# Substitutions in a nanobody designed against a DNA-binding domain protein

The target is the methylated-DNA-[protein]-cysteine S-methyltransferase DNA binding domain-containing protein from Microbacteriaceae.

Target sequence: MDSEPEGAPDFVTAVLTVVESIPPGRVMAYGDVAAVLGTRAARAVGTVMARYGSDTAWWRVVRSGGAPPIGHEDRARVEYEREGTPLVETPTGYRVDVRTARWSGPHAGAWTDEPAGP

Starting nanobody (VHH), numbered sequentially along the chain: DVQLVESGGGLVQPGGSLRLSCAASGFTLSDHDMGWFRQAPGKEREFIGAILWVGGMTFYAVSEKGRFTISRDNSKNTLYLQMNSLRPEDTAVYYCAAIEYYPHTGGQRVYWGQGTLVTVSS

This is the structural model for those sequences.
Amino acid sequence: MDSEPEGAPDFVTAVLTVVESIPPGRVMAYGDVAAVLGTRAARAVGTVMARYGSDTAWWRVVRSGGAPPIGHEDRARVEYEREGTPLVETPTGYRVDVRTARWSGPHAGAWTDEPAGP
Amino acid sequence: DVQLVESGGGLVQPGGSLRLSCAASGFTLSDHDMGWFRQAPGKEREFIGAILWVGGMTFYAVSEKGRFTISRDNSKNTLYLQMNSLRPEDTAVYYCAAIEYYPHTGGQRVYWGQGTLVTVSS
Repeated sequence: MDSEPEGAPDFVTAVLTVVESIPPGRVMAYGDVAAVLGTRAARAVGTVMARYGSDTAWWRVVRSGGAPPIGHEDRARVEYEREGTPLVETPTGYRVDVRTARWSGPHAGAWTDEPAGP
Repeated sequence: DVQLVESGGGLVQPGGSLRLSCAASGFTLSDHDMGWFRQAPGKEREFIGAILWVGGMTFYAVSEKGRFTISRDNSKNTLYLQMNSLRPEDTAVYYCAAIEYYPHTGGQRVYWGQGTLVTVSS
């Protein structure tokens, strides 16, 4: 869907389904979710998550560089620690270690062994 | 032991249909992302599509053109590939696969079946 309107029912359902499919301990950036859906509209993914994402695994969708969802850093940390999501401490808080925790979705290149991280 | 066993392959005429099965043992199929691949002689292994562990959302390679459908039956711990409108170029060994994710340490492991041969003869 190259030009589907932001917030259309099919797009909303697709975004939420991808988010629910992110494995525990793994994360996607907003752009990664968009890429799985064949779109470049990361901002539209963000809008869907803000309006409809509260009952999903919302903490598994992160900002670029692994920053947790704005305004939900403490709640997200509870979920990351529960799932064993690798975190990096920073002077102002923390980030998800996306080098280790990133999930690229179930496309052709994802089907290879990847060794456990350090 | 984790094991994936494909079945249902065989000889089929062009335009025909075939359903492949992938029986999983040693793990719960619905807890894993599952995929179908094929490999024709002399070619690289080709991704057909996948079904995600949560919600059962399916993804297909662009080249598939809507002829193939992935499904699962969790009560039988079995993955399916329904193939319609078969063509001679669909002749290949078909493999199922499962991904196990390691949440605490990162990383993943892919388990492969041994494959089932599909021959579409004109």

Every structure and binding outcome described here is a computational prediction, not a measurement.

## 1. Y101E and V110I

With Y101E and V110I in CDR3, predicted binding is much weaker than for the starting design. Binder Tyr101 originally rests against target Pro23, Arg26 and Trp103, hydrogen-bonding to the last, while binder Val110 contacts target Trp111, Thr112 and Asp113. The candidate has no reliable pose. Losing the aromatic ring is a plausible cause, but the substitutions cannot be judged separately.

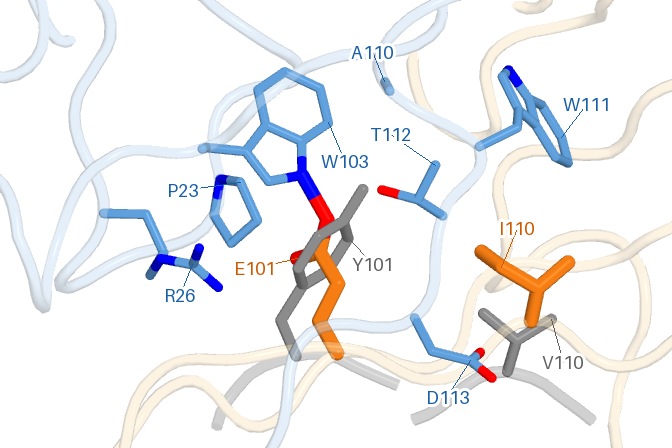
Y101E and V110I (old side chains gray, new orange) are shown with target residues in blue, including Pro23, Trp103 and Trp111. Here and below, any dashes link polar atoms that lie close in one sampled model; the discussion ignores those that don't recur across predictions.

## 2. Q108W

Q108W, in CDR3, makes predicted binding much weaker. Binder Gln108 hydrogen-bonds to the target backbone at Ala110 and Thr112 and pairs main chains with target Glu114. The candidate cannot be placed with confidence, probably because a bulky indole cannot reproduce the amide's bonding.

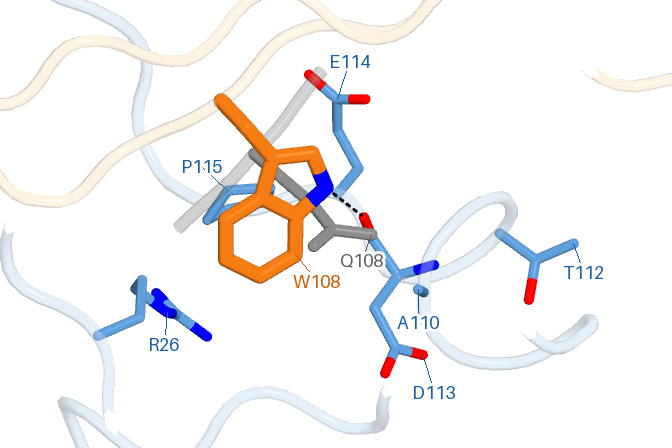
Q108W is shown with target Ala110, Thr112 and Glu114.

## 3. Y101I and Q108Y

Combining Y101I and Q108Y gives much weaker predicted binding. Isoleucine cannot supply tyrosine's hydrogen bond to target Trp103, and binder position 108 loses the amide that engages the target backbone. Either loss could explain the uncertain pose.

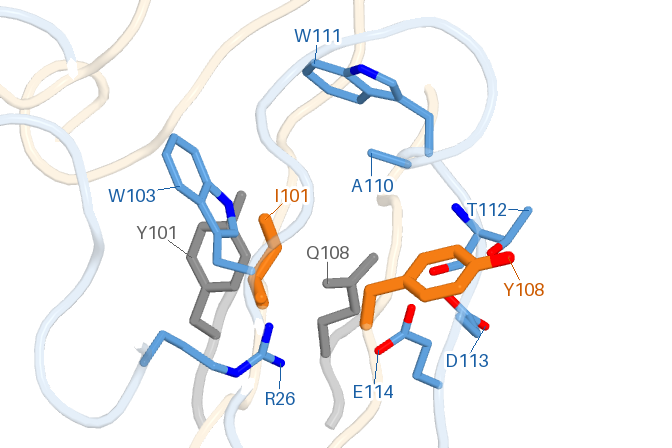
Y101I and Q108Y are laid onto the earlier pose, beside target Trp103, Ala110 and Thr112.

## 4. M34S

Predicted binding is essentially unchanged by M34S in CDR1, and the substitution is not kept. Both methionine and serine only graze target Trp111, suggesting that this side chain contributes little to the interface. Binder Trp53 loses contact with target Pro23 at no evident cost.

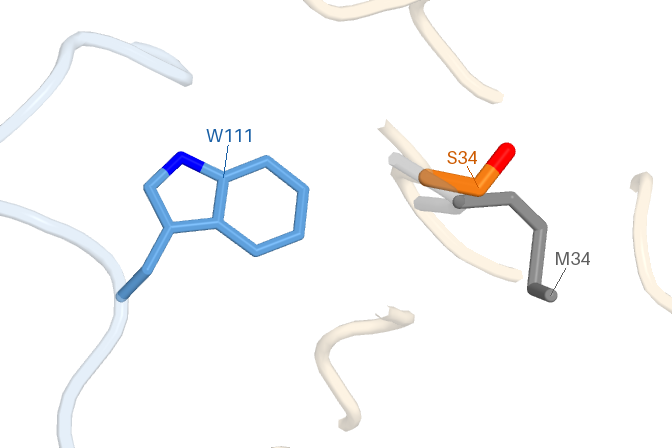
M34S is shown with target Trp111.

## 5. G107E and Q108N

The CDR3 pair G107E and Q108N weakens predicted binding. In the running best, the backbone of binder Gly107 hydrogen-bonds to target Arg26. Glutamate may disturb that geometry, or the shorter asparagine may fall short of target Ala110 and Thr112. No dependable pose is available to distinguish these possibilities.

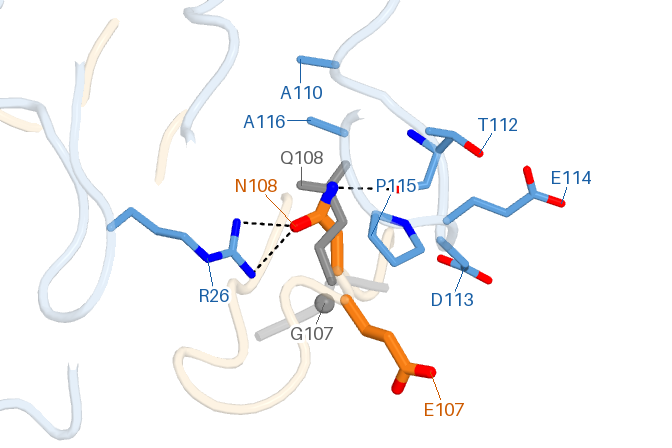
G107E and Q108N appear with target Arg26, Ala110 and Thr112.

## 6. A98I and G106Q

Predicted binding is much weaker with A98I and G106Q in CDR3. Binder Ala98 only brushes target Trp111, and binder Gly106 lies loosely near target Arg26 and Thr100. These marginal contacts do not explain the loss, and the candidate's placement is uncertain.

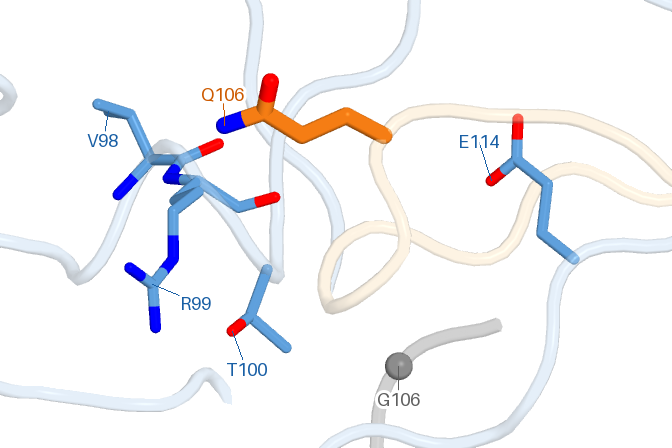
G106Q is laid onto the earlier pose, near target Val98, Arg99, Thr100 and Glu114.

## 7. T105G

T105G in CDR3 leaves predicted binding about the same and is not carried forward. Glycine keeps the main-chain hydrogen bond to target Gly117 and adds another to target Gly84, while binder Trp53 loses its packing against target Pro23 and Pro24. The gain and losses may cancel.

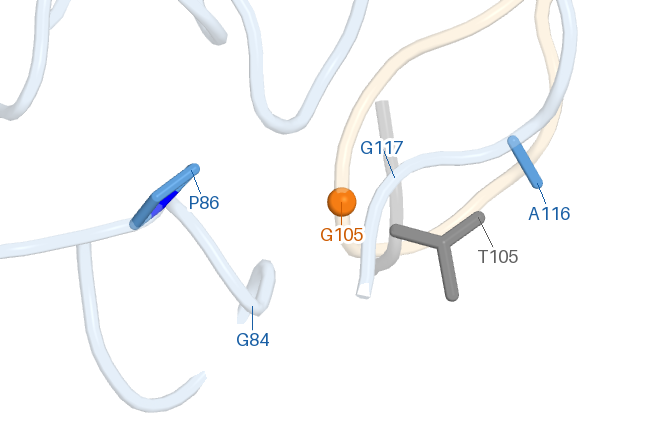
T105G is shown with target Gly84, Pro86 and Gly117.

## 8. I99K and Y101D

Together, I99K and Y101D in CDR3 yield weaker predicted binding. Binder Ile99 originally lies against target Trp111, and binder Tyr101 against target Pro23, Arg26 and Trp103. Both positions become charged, and no trustworthy pose results. Aspartate is probably too small and polar to replace the ring, although the pair does not isolate its effect.

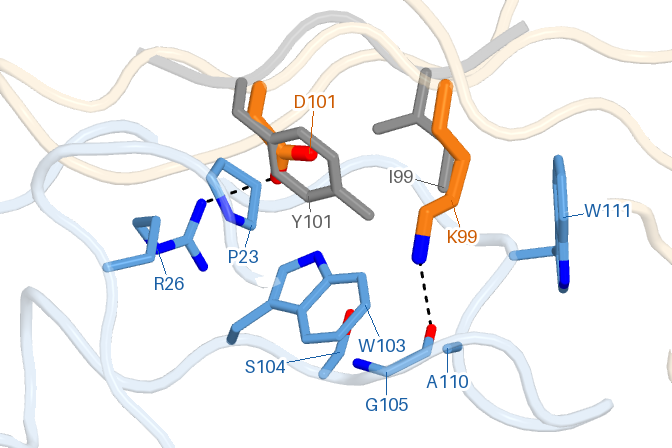
I99K and Y101D appear with target Pro23, Trp103 and Trp111.

## 9. V54Q and A98L

The candidate carrying V54Q in CDR2 and A98L in CDR3 has much weaker predicted binding. Binder Val54 sits against target Glu20, with its backbone hydrogen-bonded to target Ser21; the new contacts cannot be assigned reliably. As in candidate 6, binder Ala98 is enlarged, which may crowd the base of CDR3, though neither candidate tests this alone.

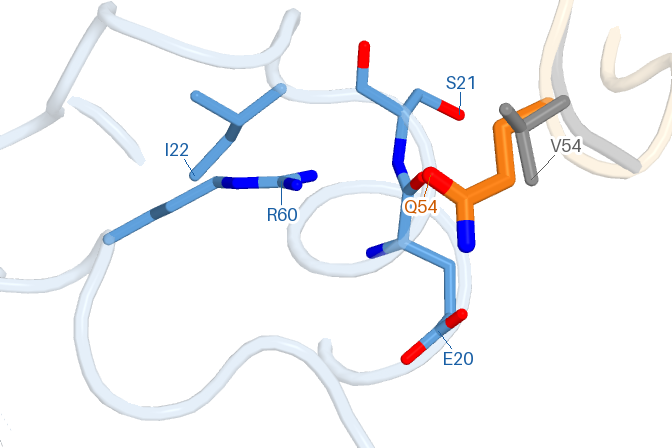
V54Q is laid onto the earlier pose, beside target Glu20 and Ser21.

## 10. V54L

V54L makes no appreciable difference to predicted binding and is not retained. Leucine preserves the packing against target Glu20 and the backbone bond to target Ser21, so its extra carbon appears to add little. Elsewhere, binder Tyr101 loses contact with target Arg26.

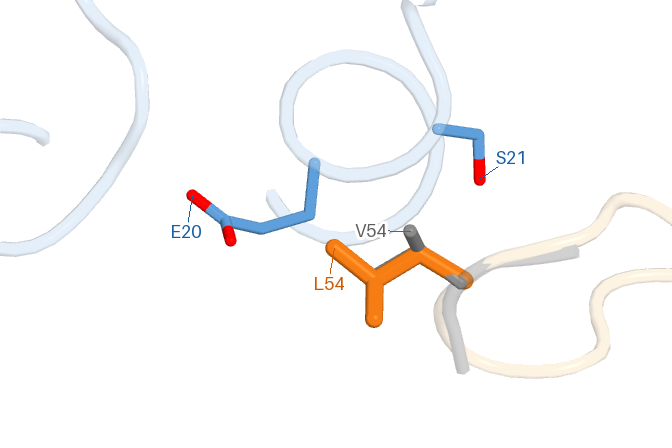
V54L is shown with target Glu20 and Ser21.

## 11. Y101E and Q108N

Pairing Y101E with Q108N makes predicted binding much weaker, leaving the starting design as the running best. The pair removes the ring facing target Trp103 and shortens the side chain that reaches target Ala110 and Thr112. The pose is unresolved, and either substitution could be responsible.

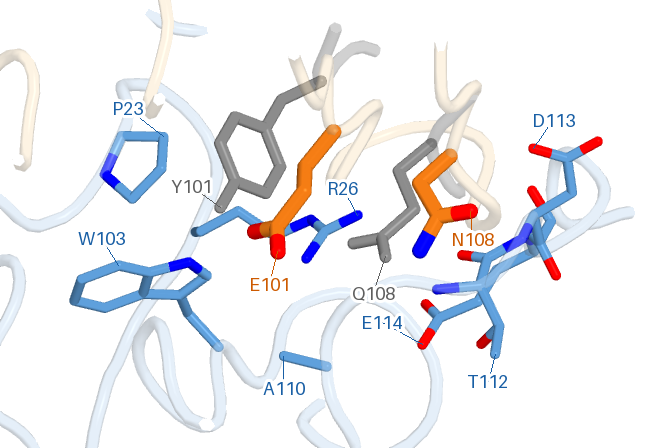
Y101E and Q108N are laid onto the earlier pose, with target Trp103, Ala110 and Thr112.

## 12. I99K

With I99K alone, predicted binding is stronger, and this candidate becomes the running best. Lysine retains isoleucine's packing against target Trp111 and adds hydrogen bonds to target Ser104 and the backbone of target Gly105 and Ala110. Binder Gln108 also gains a bond to target Ser104.

Lysine seems to suit this site because its hydrocarbon stem can cover the indole while its amino group reaches nearby oxygens. The result points to Y101D as the likely liability in candidate 8.

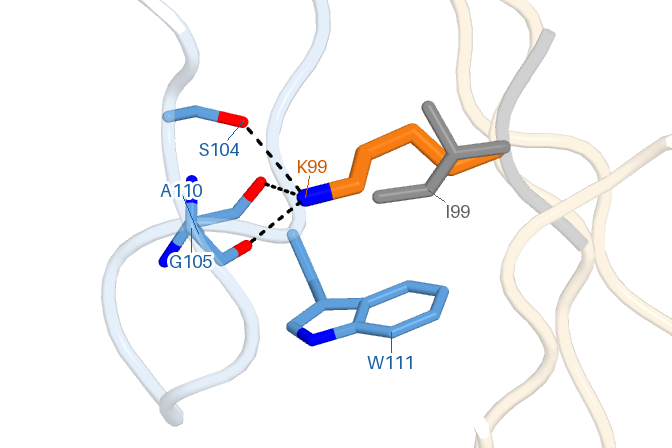
I99K is shown with target Ser104, Gly105, Ala110 and Trp111.

## 13. G107S

Adding G107S to the running best weakens predicted binding. Serine contacts target Pro115 and Ala116 but gives up glycine's backbone bond to target Arg26. Binder Lys99 and Gln108 lose their bonds to target Ser104, and binder Pro103 replaces binder Trp53 against target Pro24. The new packing apparently does not compensate for the lost hydrogen bonds.

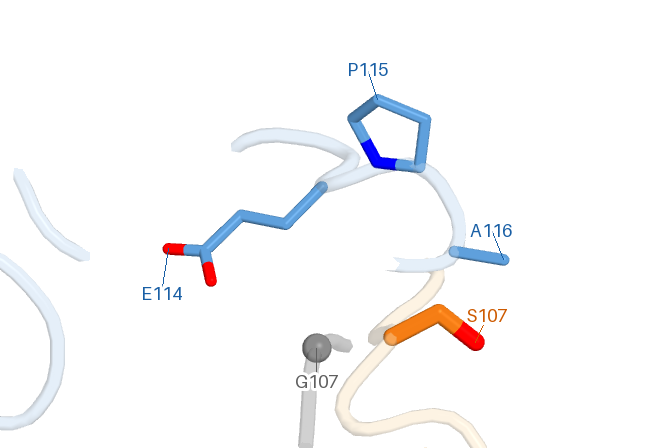
G107S is shown with target Glu114, Pro115 and Ala116, with the old binder laid onto the new pose.

## 14. G106D

Predicted binding becomes much weaker with G106D. Binder Gly106 only skims target Arg26, Thr100 and Pro115 through Gly117, and the candidate finds no credible pose. Despite the nearby arginine, a carboxylate may be costly to strip of water here.

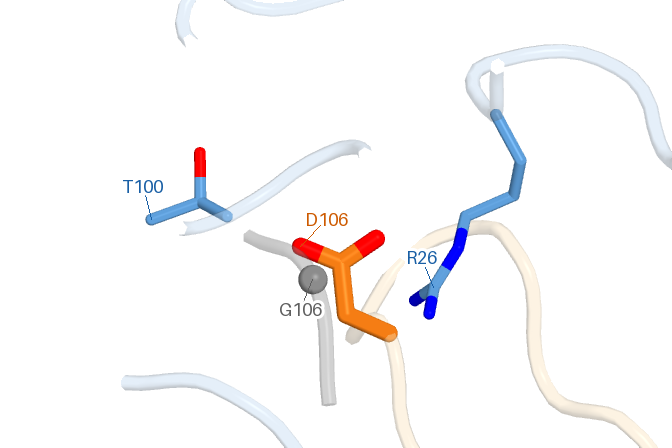
G106D is shown with target Arg26 and Thr100.

## 15. D33F and V54Q

D33F in CDR1, combined with V54Q, gives weaker predicted binding. Binder Asp33 contacts target Trp111, whereas phenylalanine also reaches target Trp103, Gly105 and Pro106. Binder Gln54 keeps valine's contacts with target Glu20 and Ser21.

CDR2 gains contacts with target Glu6, Val18 and Ser21, but binder Phe47, Ala50 and Leu52 lose theirs with target His107, Trp111 and Trp103, respectively. The new ring may displace existing packing, although its effect is not isolated.

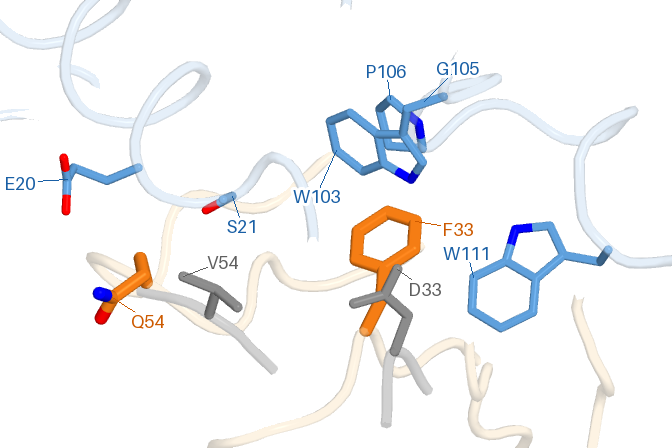
D33F and V54Q appear with target Glu20, Ser21, Trp103 and Trp111.

## 16. W53R and G107L

W53R in CDR2 and G107L in CDR3 strengthen predicted binding, and both join I99K in the running best. Binder Trp53 lies against target Pro23 and Pro24; arginine instead contacts target Ser21 and hydrogen-bonds to its backbone. Binder Leu107 only grazes target Arg26, whose hydrogen bond passes to the backbone of binder Gly106. No such replacement occurs in candidate 13, which may partly explain the difference.

Binder Pro103 and His104 gain packing against target Pro24 and Glu83, respectively, while binder Lys99, Tyr101 and Thr105 lose their respective contacts with target Ser104, Arg26 and Gly117. Neither substitution can be credited alone.

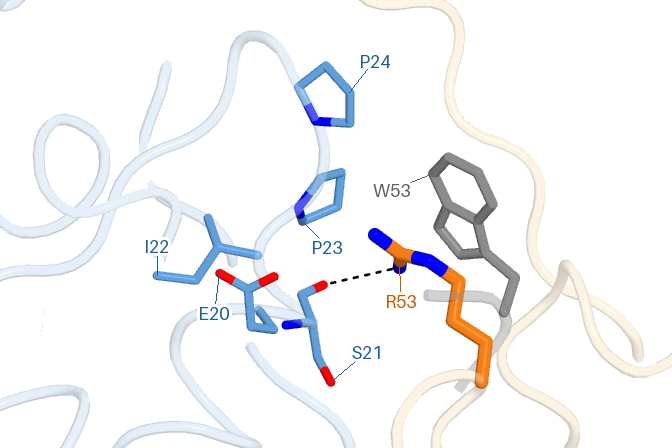
W53R is shown with target Ser21, Pro23 and Pro24.

## 17. G55N and G106L

With G55N in CDR2 and G106L in CDR3, predicted binding is stronger, and both are kept. Binder Gly55 scarcely reaches target Thr17, whereas asparagine packs against and hydrogen-bonds to this helical residue, which binder Val54 now touches too. Binder Leu106 keeps the backbone bond to target Arg26 and adds packing against target Gly25 and Pro86. That surface plausibly suits leucine better than the polar glutamine and aspartate tried earlier, though the backgrounds differ and the gain belongs to the pair.

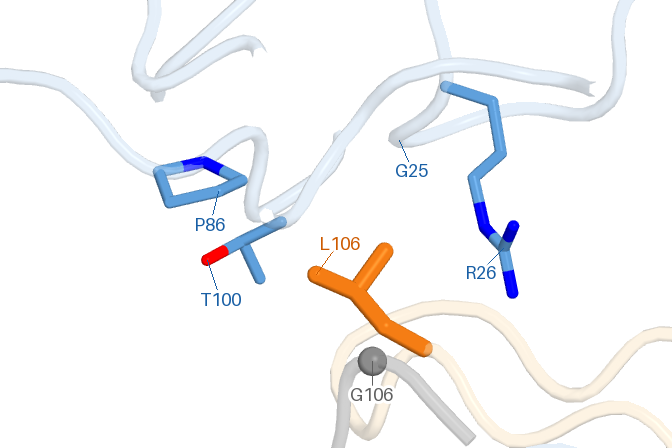
G106L is shown with target Gly25, Arg26 and Pro86.

## The overall best design

Candidate 17 is the overall best, carrying W53R, G55N, I99K, G106L and G107L. Its predicted binding is much stronger than that of the starting design, and its interface is modelled with confidence.

Final sequence: DVQLVESGGGLVQPGGSLRLSCAASGFTLSDHDMGWFRQAPGKEREFIGAILRVNGMTFYAVSEKGRFTISRDNSKNTLYLQMNSLRPEDTAVYYCAAKEYYPHTLLQRVYWGQGTLVTVSS

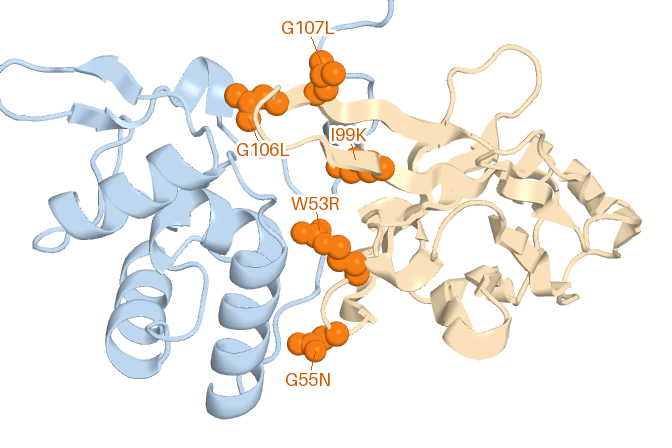
The final complex is shown with the target pale blue, the binder pale orange and the substituted side chains as orange spheres.

## What the target wants from a binder

The predictions favor nonpolar packing around the target's loop residue Trp111, supplied by binder Phe37, Phe47, Ala97, Val110 and the stem of Lys99. The neighboring target backbone suits long hydrogen-bond donors, namely binder Lys99 and Gln108. Binder Tyr101 provides an aromatic, hydrogen-bonding partner for target Trp103.

Along the target helix bearing Thr17 and Ser21, the favored CDR2 combines polar Arg53 and Asn55 with nonpolar Leu52, Val54 and Met57. In CDR3, the predictions favor leucines at 106 and 107, with a backbone bond to target Arg26 preserved. Support for binder positions 53, 55, 106 and 107 comes from paired substitutions.

The predictions argue against replacing binder Tyr101 or Gln108, and against aspartate at 106 or serine at 107. Enlarging binder Ala98 or placing phenylalanine at 33 also looks unfavorable, although neither is tested alone.